Researcher: The target is a bacterial PIN domain-containing protein: MRILLDTHVLLWSLGQPEHLPRDQRDTLCRRENEVYFSAASIWEIAIKTGLKRFGFNCRPDDIAAAARETGFTELPVLARQASQVAQLPPIHGDPFDRLLIAQAMTVRATFVTADAMLWRYGALVQVI

The starting antibody Fv, numbered sequentially along each chain, is: VH: EVQLQQSGTVLARPGASVKMSCEASGYIFEYDWMHWVKQRPGQGLEWIGAIGIENGTTSYIQKFKGKAKLTAVTSTTSVYMELSSLTNEDSAVYYCTLPTVLEDPTYWGQGTLVTVSA VL: EIVLTQSPVTLSVTPGDSVSLSCRASRDIEYMVHWFQQTSHESPRLLIKYASELVSGIPSRFSGSGSGTDFTLSINSVETEDFGMYFCQQVYELPLTFGGGTKLEIK

This is the structural model for those sequences.
């Protein structure tokens, strides 16, 4: 299955995997799953000042490199994906989450997040 | 306008299983959750679970894990709930509901009455 | 699971009275509460969404307020069609949960 990680889940998977539920950790390691990280998450990290991680500074370039080395595939932000944000219901105001959800819809991926309120965007959202 | 049409009254014996349906007509957002709610006579509402109409993803409240099973048929925009190992505690009206992602309103089916008796 | 506690369990009033119904959540759920009315053996109907937003077509005598853990449904000048059951529901997270209900009955 295709999986798109939100920014916090990405950071946890790379540096603090104990924050992930055990079954979610197992899912991310399965070879039949395509796990994506978005360029928008890298941009969010650059803006919000990074978190300390296992041997990594929260530098955007280092996070992107670590994600690729783990086997995650980068998802670029395309104009069609950005345009899809306008079709989302106005459930909350976080522009990064809204863009990530629009990208997940566009590529038909499950969006994995720790934000419980995002369930309302639809059944593509998996709350951990 | 969305309408939810549920299957008819079921009479069942203890230990049996029952499968009921909810068919949606009108505009349905492809990522919508179809929810199921139980109401015993003279009692309040209990949320059972929900299913993604297009992708079949399910969520259940703990009390109904193993009791209720939700499935979906995308081509007809239909959702099914199967209740297993029936007891008289399962005698209730069961509603499907569709709180659309887009706004308003929460739509409710007319309910399916299940009666379990020996 | 988030527990919603509604009070009072039963409220007996005369048409024309104004009333307030309480819903208390077991933890902070922001404004993520819906209020439903069920006036017979019919399906519930949504009155208030997100604590305070009146649903289109619902009479203006209904209003909602509150945030965090304490929520109130108010009915200004109760009418005869308003008697029945009222339920709050949290929509903050799955699994969703309902309060136990308040019965509004004629005195």
């Amino acid at each position: 299955m295709r999986i798109l990680l939100d920014t916090h889940v990405l950071l946890w998977s790379l540096g603090q995997p104990e924050h992930l539920p055990r079954d979610q950790r197992d899912t991310l390691c399965r070879r039949e799953n395509e796990v994506y990280f978005s360029a928008a998450s890298i941009w969010e990290i650059a803006i919000k000042t990074g978190l300390k991680r296992f041997g990594f500074n929260c530098r955007p370039d280092d996070i992107a490199a670590a994600a690729r080395e783990t086997g995650f595939t980068e998802l670029p932000v395309l104009a069609r994906q950005a345009s899809q944000v306008a079709q989302l219901p106005p459930i909350h105001g976080d522009p990064f989450d809204r863009l990530l959800i629009a990208q997940a819809m566009t590529v038909r991926a499950t969006f994995v997040t720790a934000d419980a309120m995002l369930w309302r965007y639809g059944a593509l959202v998996q709350v951990i | 306008e969305v309408q939810l049409q549920q299957s008819g009254t079921v009479l069942a014996r203890p230990g049996a299983s029952v499968k009921m349906s909810c068919e949606a007509s009108g505009y349905i957002f492809e990522y919508d959750w179809m929810h199921w709610v139980k109401q015993r006579p003279g009692q309040g509402l209990e949320w059972i679970g929900a299913i993604g109409i297009e992708n079949g993803t399910t969520s259940y409240i703990q009390k109904f894990k193993g009791k209720a099973k939700l499935t979906a048929v995308t081509s007809t925009t239909s959702v099914y709930m199967e209740l297993s190992s029936l007891t008289n505690e399962d005698s209730a009206v069961y509603y499907c509901t569709l709180p659309t992602v887009l706004e308003d309103p929460t739509y409710w089916g007319q309910g399916t009455l299940v009666t379990v008796s020996a | 699971e988030i527990v919603l506690t509604q009070s009072p369990v039963t409220l007996s009033v005369t048409p024309g009275d104004s009333v307030s119904l309480s819903c208390r959540a077991s933890r902070d759920i922001e404004y993520m509460v819906h209020w439903f009315q069920q006036t017979s053996h019919e399906s519930p109907r949504l009155l208030i969404k997100y604590a305070s937003e009146l649903v289109s077509g619902i009479p203006s005598r209904f209003s909602g307020s509150g945030s965090g853990t304490d929520f109130t449904l108010s009915i200004n000048s109760v009418e005869t069609e308003d008697f029945g059951m009222y339920f709050c529901q949290q929509v903050y997270e799955l699994p969703l949960t309902f309060g136990g209900g308040t019965k509004l009955e004629i005195k």

Modeller: All structures and binding effects here are computed rather than measured, so they may be mistaken.

Researcher: What does heavy-chain P99I do? This CDR-H3 proline has no stable contact with the target.

Modeller: The calculation favors it, and it becomes the baseline. I99 has no stable contact either, though light-chain E93 now rests against target A116. Replacing the rigid proline may let the loop settle differently, but the contacts leave the cause unclear.

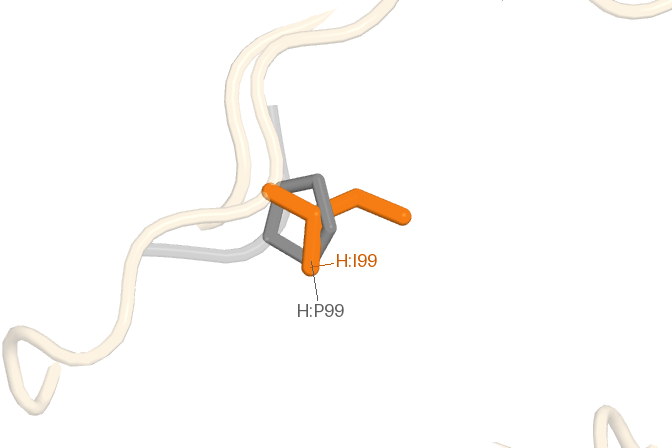
Heavy-chain P99I, with the old side chain gray and the new one orange; target residues, blue in close-ups, are too distant to appear. Only one of the repeated predictions is pictured each time, with dashes for its possible hydrogen bonds; a bond that most other predictions lack is treated as absent in the text.

Researcher: And heavy-chain T57K in CDR-H2, where threonine only grazes target A123?

Modeller: The score is about level, so the baseline stays. Lysine reaches a target strand, hydrogen bonding to the V125 backbone and to Q126, which it also lies against. Heavy-chain I99 picks up target W119. The new bonds may merely replace bonds to water.

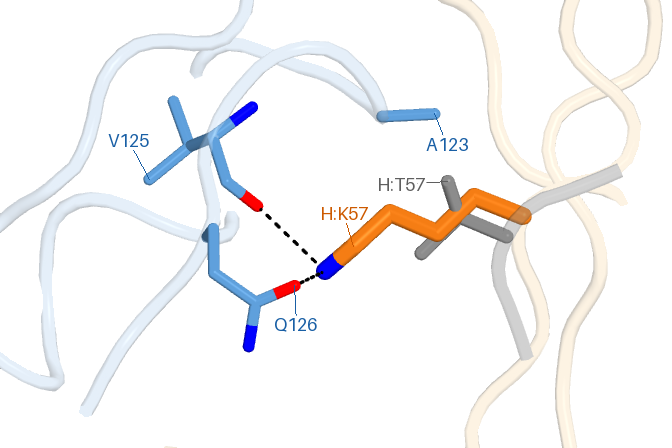
Heavy-chain T57K with target A123, V125 and Q126.

Researcher: Heavy-chain Y31 in CDR-H1 lies against target M105, G122 and L124, with a backbone-to-backbone hydrogen bond to A123. How does Y31L fare?

Modeller: It is far inferior by the score, and no reliable binding pose emerges. Leucine is hydrophobic too, but probably cannot cover this patch as the broad ring does.

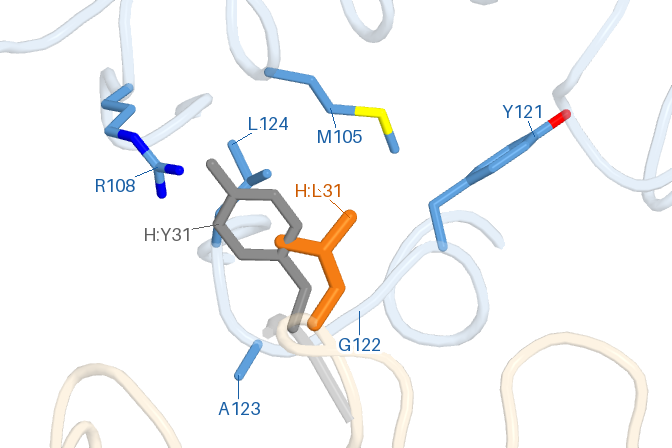
Heavy-chain Y31L with target M105, R108 and Y121 through L124.

Researcher: Light-chain L94 in CDR-L3 sits against target W119. What about L94Y?

Modeller: The calculation strongly disfavors it and cannot place the antibody with confidence. The space beside W119 may not accommodate a long, rigid ring.

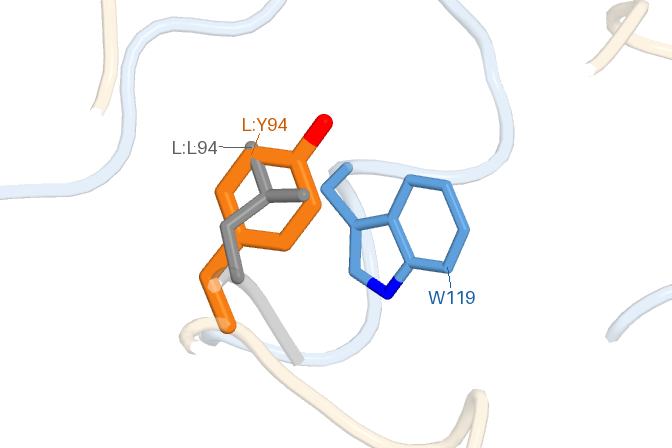
Light-chain L94Y with target W119.

Researcher: Take heavy-chain T57N with light-chain E30S+Y92F. T57 grazes target A123. E30 in CDR-L1 and Y92 in CDR-L3 touch target M117, and Y92's backbone hydrogen bonds to W119.

Modeller: This variant is far inferior by the score, with no dependable pose. Shortening E30 or removing Y92's hydroxyl could disturb the fit around M117, but the three effects cannot be separated.

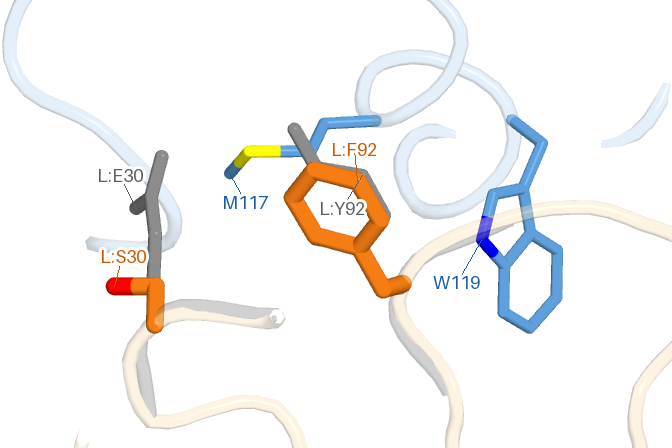
Light-chain E30S+Y92F, overlaid on the baseline pose, with target M117 and W119.

Researcher: What of heavy-chain E30D with light-chain V91L+L94E? E30 forms a salt bridge with target R108, V91's backbone hydrogen bonds to target W119, and L94 touches that tryptophan.

Modeller: They are heavily disfavored, and the pose becomes uncertain. Aspartate shortens the reach toward R108, leucine adds bulk near W119, and glutamate puts a charge at a hydrophobic contact. Any of these could contribute.

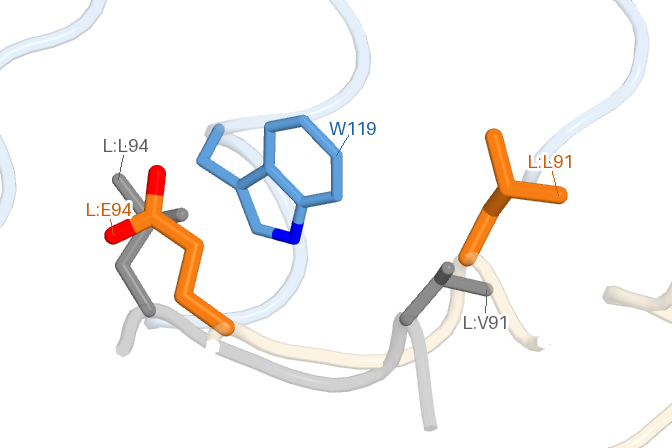
Light-chain V91L+L94E with target W119.

Researcher: Heavy-chain F29 in CDR-H1 rests on target M105. How does F29W compare?

Modeller: By the score it is far inferior, although tryptophan still touches M105. The contacts don't explain that; perhaps the larger ring distorts the loop carrying heavy-chain E30 and Y31.

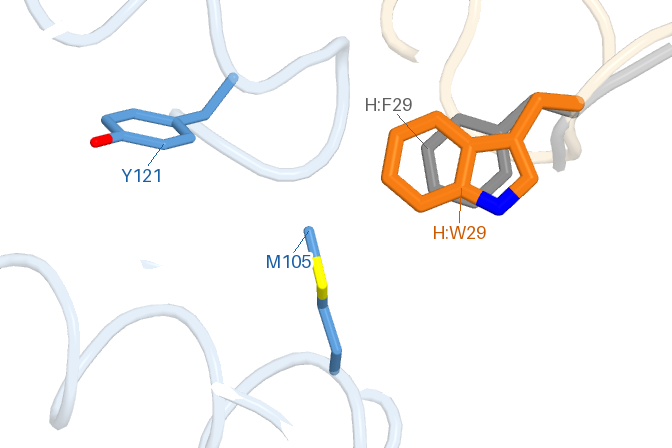
Heavy-chain F29W with target M105 and Y121.

Researcher: And light-chain L94I, at the leucine against target W119?

Modeller: The calculation disfavors it, though less than tyrosine. Isoleucine keeps the contact, but branches closer to the backbone. Together, the two results suggest that leucine's shape matters beyond its hydrophobicity.

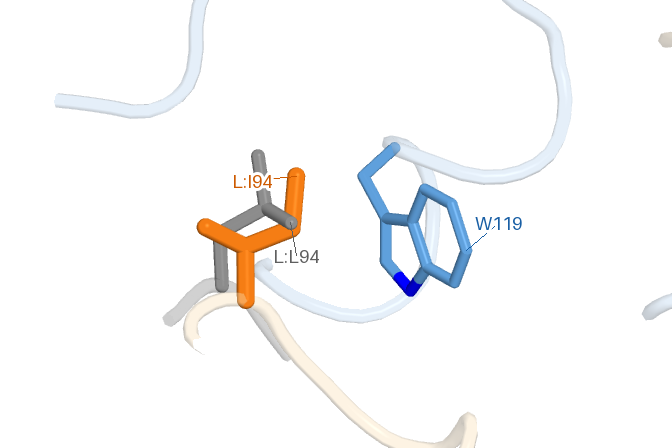
Light-chain L94I with target W119.

Researcher: Consider heavy-chain N55I+V101E with light-chain Y50W. N55 in CDR-H2 hydrogen bonds to the target's A123 backbone, V101 in CDR-H3 brushes P89 and R120, and Y50 in CDR-L2 hydrogen bonds to R120.

Modeller: The combination is strongly disfavored. I55 lies against target A123 and L124, and W50 against R120. E101 touches P89 and I91 and forms a salt bridge with R120. Both original hydrogen bonds disappear, as does one from light-chain Y31 to the target's I91 backbone. Those losses may outweigh the gains, though no single change can be blamed.

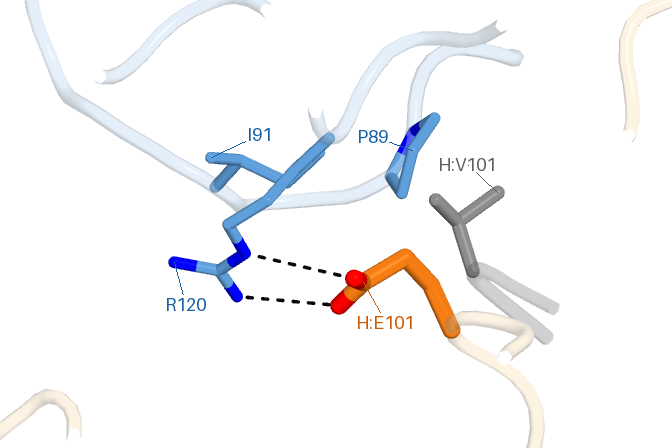
Heavy-chain V101E with target P89, I91 and R120.

Researcher: What happens with heavy-chain F29T+W33T+V101A? F29 touches target M105, and V101 brushes P89 and R120. W33 in CDR-H1 covers W119, G122 and A123 and hydrogen bonds to the W119 backbone.

Modeller: The variant scores as far inferior and has no trustworthy pose. All three side chains shrink, probably leaving gaps. W33 has the most contacts to lose, but its effect is not isolated.

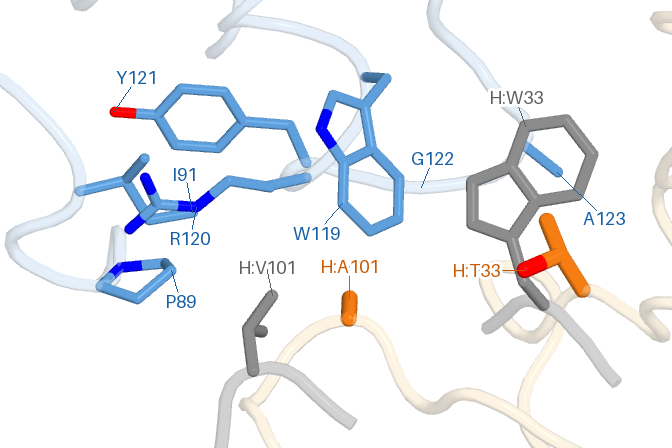
Heavy-chain W33T+V101A with target P89, I91 and W119 through A123.

Researcher: How about heavy-chain P105T? This CDR-H3 proline makes no lasting target contact.

Modeller: It is superior by the score and joins the baseline. Threonine only skims target R120, while heavy-chain I99 gains contact with W119. The benefit may be indirect, through a change in loop shape.

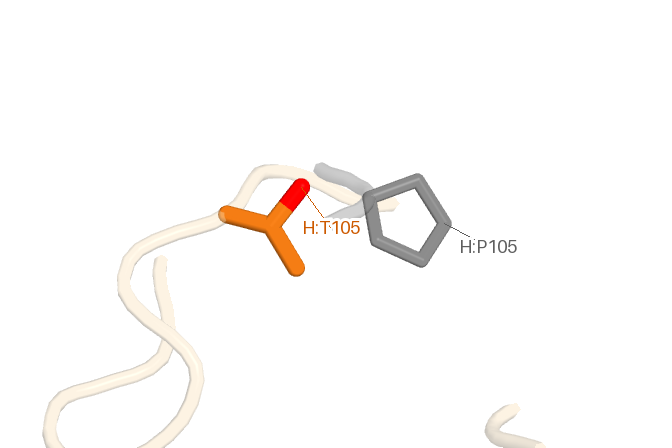
Heavy-chain P105T, with the old binder overlaid on the new pose and no target residue near enough to draw.

Researcher: Light-chain E30 lies against target M117. What does E30R do?

Modeller: The calculation has no real preference, so E30 stays. Arginine touches M117 too, suggesting that this contact uses the side chain's carbon stretch and depends little on charge.

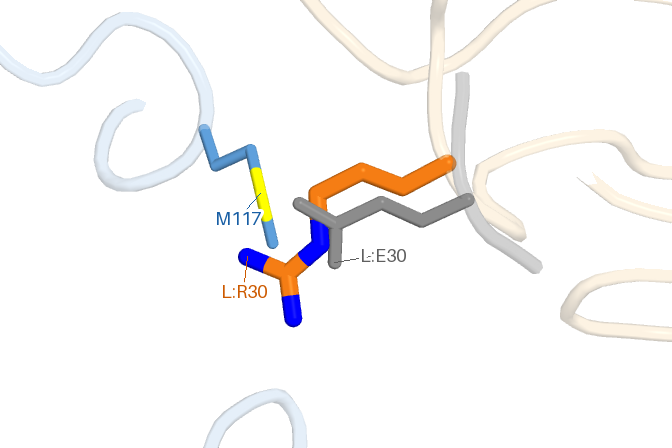
Light-chain E30R with target M117.

Researcher: Now heavy-chain Y31G with light-chain E30L+Y92F. Y31 covers target M105, G122 and L124 and bonds to the A123 backbone; E30 and Y92 touch M117.

Modeller: The calculation disfavors this by a wide margin and finds no convincing pose. Losing the ring at heavy-chain 31 is a plausible cause, given the leucine result, but the light-chain changes may also matter.

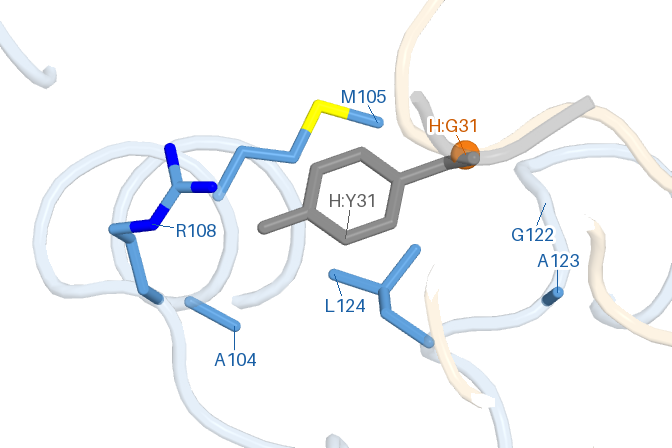
Heavy-chain Y31G, overlaid on the baseline pose, with target A104, M105, R108 and G122 through L124.

Researcher: Light-chain Y31 in CDR-L1 hydrogen bonds to the target's I91 backbone. What about Y31M?

Modeller: The two are roughly tied by the score, and tyrosine is kept. Methionine makes no persistent contact, so that hydrogen bond seems to contribute little.

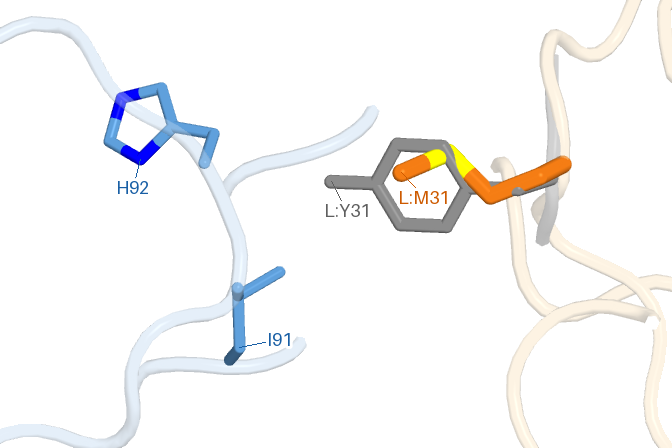
Light-chain Y31M with target I91 and H92.

Researcher: And heavy-chain F29S+Y31N+T100S? F29 touches target M105, Y31 contacts M105 and G122 through L124, and T100 in CDR-H3 grazes R120.

Modeller: That is far inferior by the score. Neither serine holds a target contact. N31 keeps the A123 backbone bond and touches L124, but loses M105 and G122. Removing both rings from M105 is a likely cost, though the changes are confounded.

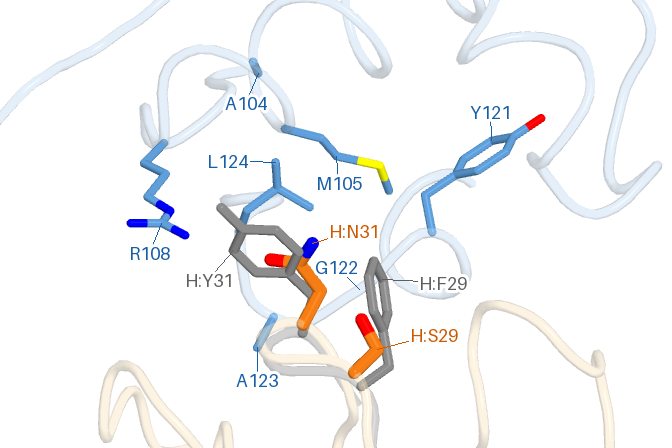
Heavy-chain F29S+Y31N with target A104, M105, R108 and Y121 through L124.

Researcher: What about heavy-chain T57K+T100P with light-chain V55E? T57 grazes target A123, T100 grazes R120, and V55 in CDR-L2 has no stable contact.

Modeller: The calculation favors this variant, and all three changes enter the baseline. K57 hydrogen bonds to target Q126 and the V125 backbone, while E55 makes no stable contact. The backbones of heavy-chain P100, V101 and E103 now hydrogen bond to target R120, and heavy-chain L102 meets Q87. Heavy-chain I99 and light-chain V91 stop packing against W119.

Proline may hold CDR-H3 in a shape that suits the arginine. T57K alone was neutral on an earlier baseline, but the credit here cannot be assigned to one change.

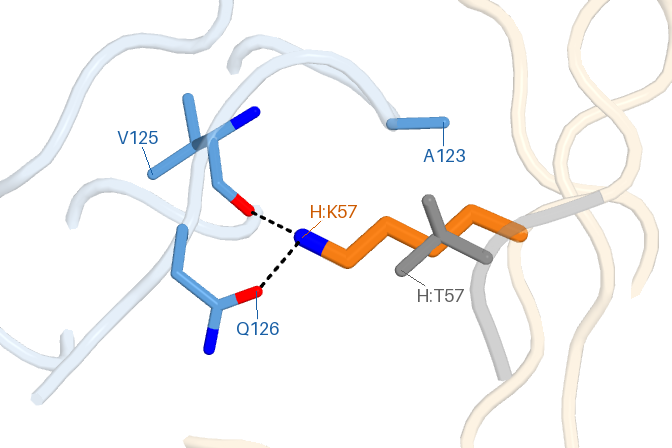
Heavy-chain T57K with target A123, V125 and Q126.

Researcher: With heavy-chain P100's backbone bonded to target R120, how does P100F fare?

Modeller: It is strongly disfavored. Phenylalanine finds no stable contact. Heavy-chain V101 now touches target P89 but loses its bond to R120, while I99 comes off R120 and L102 off Q87. This supports the idea that proline shapes the loop, though phenylalanine's bulk could also interfere.

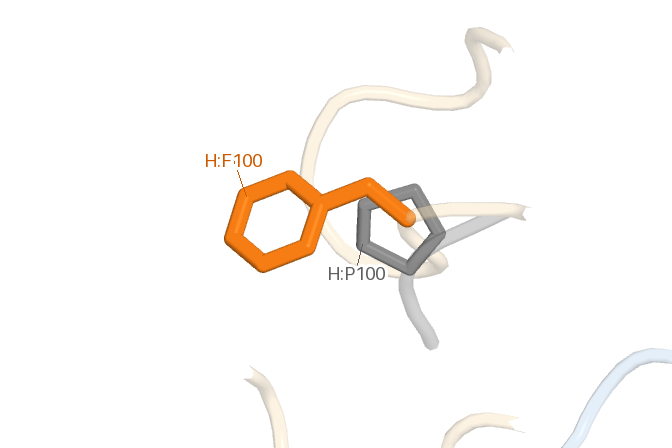
Heavy-chain P100F, with no target residue near enough to draw.

Researcher: Which design comes out on top?

Modeller: The one with heavy-chain T57K+P99I+T100P+P105T and light-chain V55E. It is far superior to the start by the score, and its interface is predicted with confidence.

Its sequences are: VH: EVQLQQSGTVLARPGASVKMSCEASGYIFEYDWMHWVKQRPGQGLEWIGAIGIENGKTSYIQKFKGKAKLTAVTSTTSVYMELSSLTNEDSAVYYCTLIPVLEDTTYWGQGTLVTVSA VL: EIVLTQSPVTLSVTPGDSVSLSCRASRDIEYMVHWFQQTSHESPRLLIKYASELESGIPSRFSGSGSGTDFTLSINSVETEDFGMYFCQQVYELPLTFGGGTKLEIK

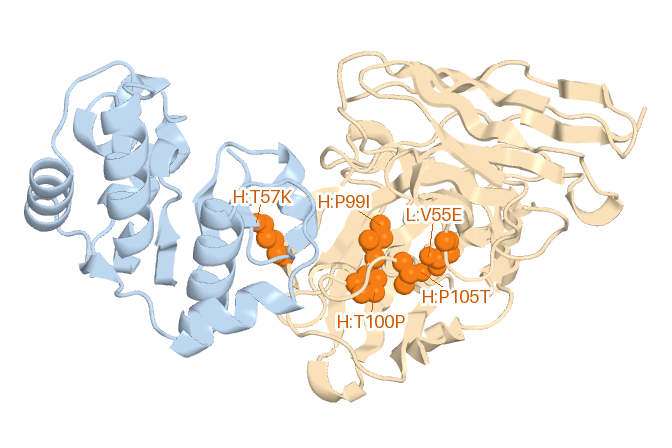
The final complex, with the target pale blue, the binder pale orange and side chains that differ from the start as orange spheres.

Researcher: What does this target want from a binder?

Modeller: The predictions favor a close fit around the target's helical W119 and R120 and the loop that follows. W119 is surrounded by heavy-chain W33 and H35 and light-chain L94 and L96, with a hydrogen bond from the light-chain V91 backbone. At light-chain 94, leucine is preferred to isoleucine or tyrosine.

Target R120 is best served by hydrogen bonds from the CDR-H3 backbone and light-chain Y50. The favored loop has proline at heavy-chain 100, with isoleucine at 99 and threonine at 105 replacing prolines.

The target patch around M105 and L124 suits phenylalanine at heavy-chain 29 and tyrosine at 31. Nearby, the best design pairs heavy-chain E30 with target R108 and has polar heavy-chain N55 and K57 reaching the target backbone, though none is shown to help on its own. Light-chain 30 and 31 appear more tolerant, accepting arginine and methionine respectively.

The predictions argue against shrinking the CDR-H1 aromatics, adding bulk at heavy-chain 29 or 100 or light-chain 94, and assuming that an extra hydrogen bond or salt bridge means a better design.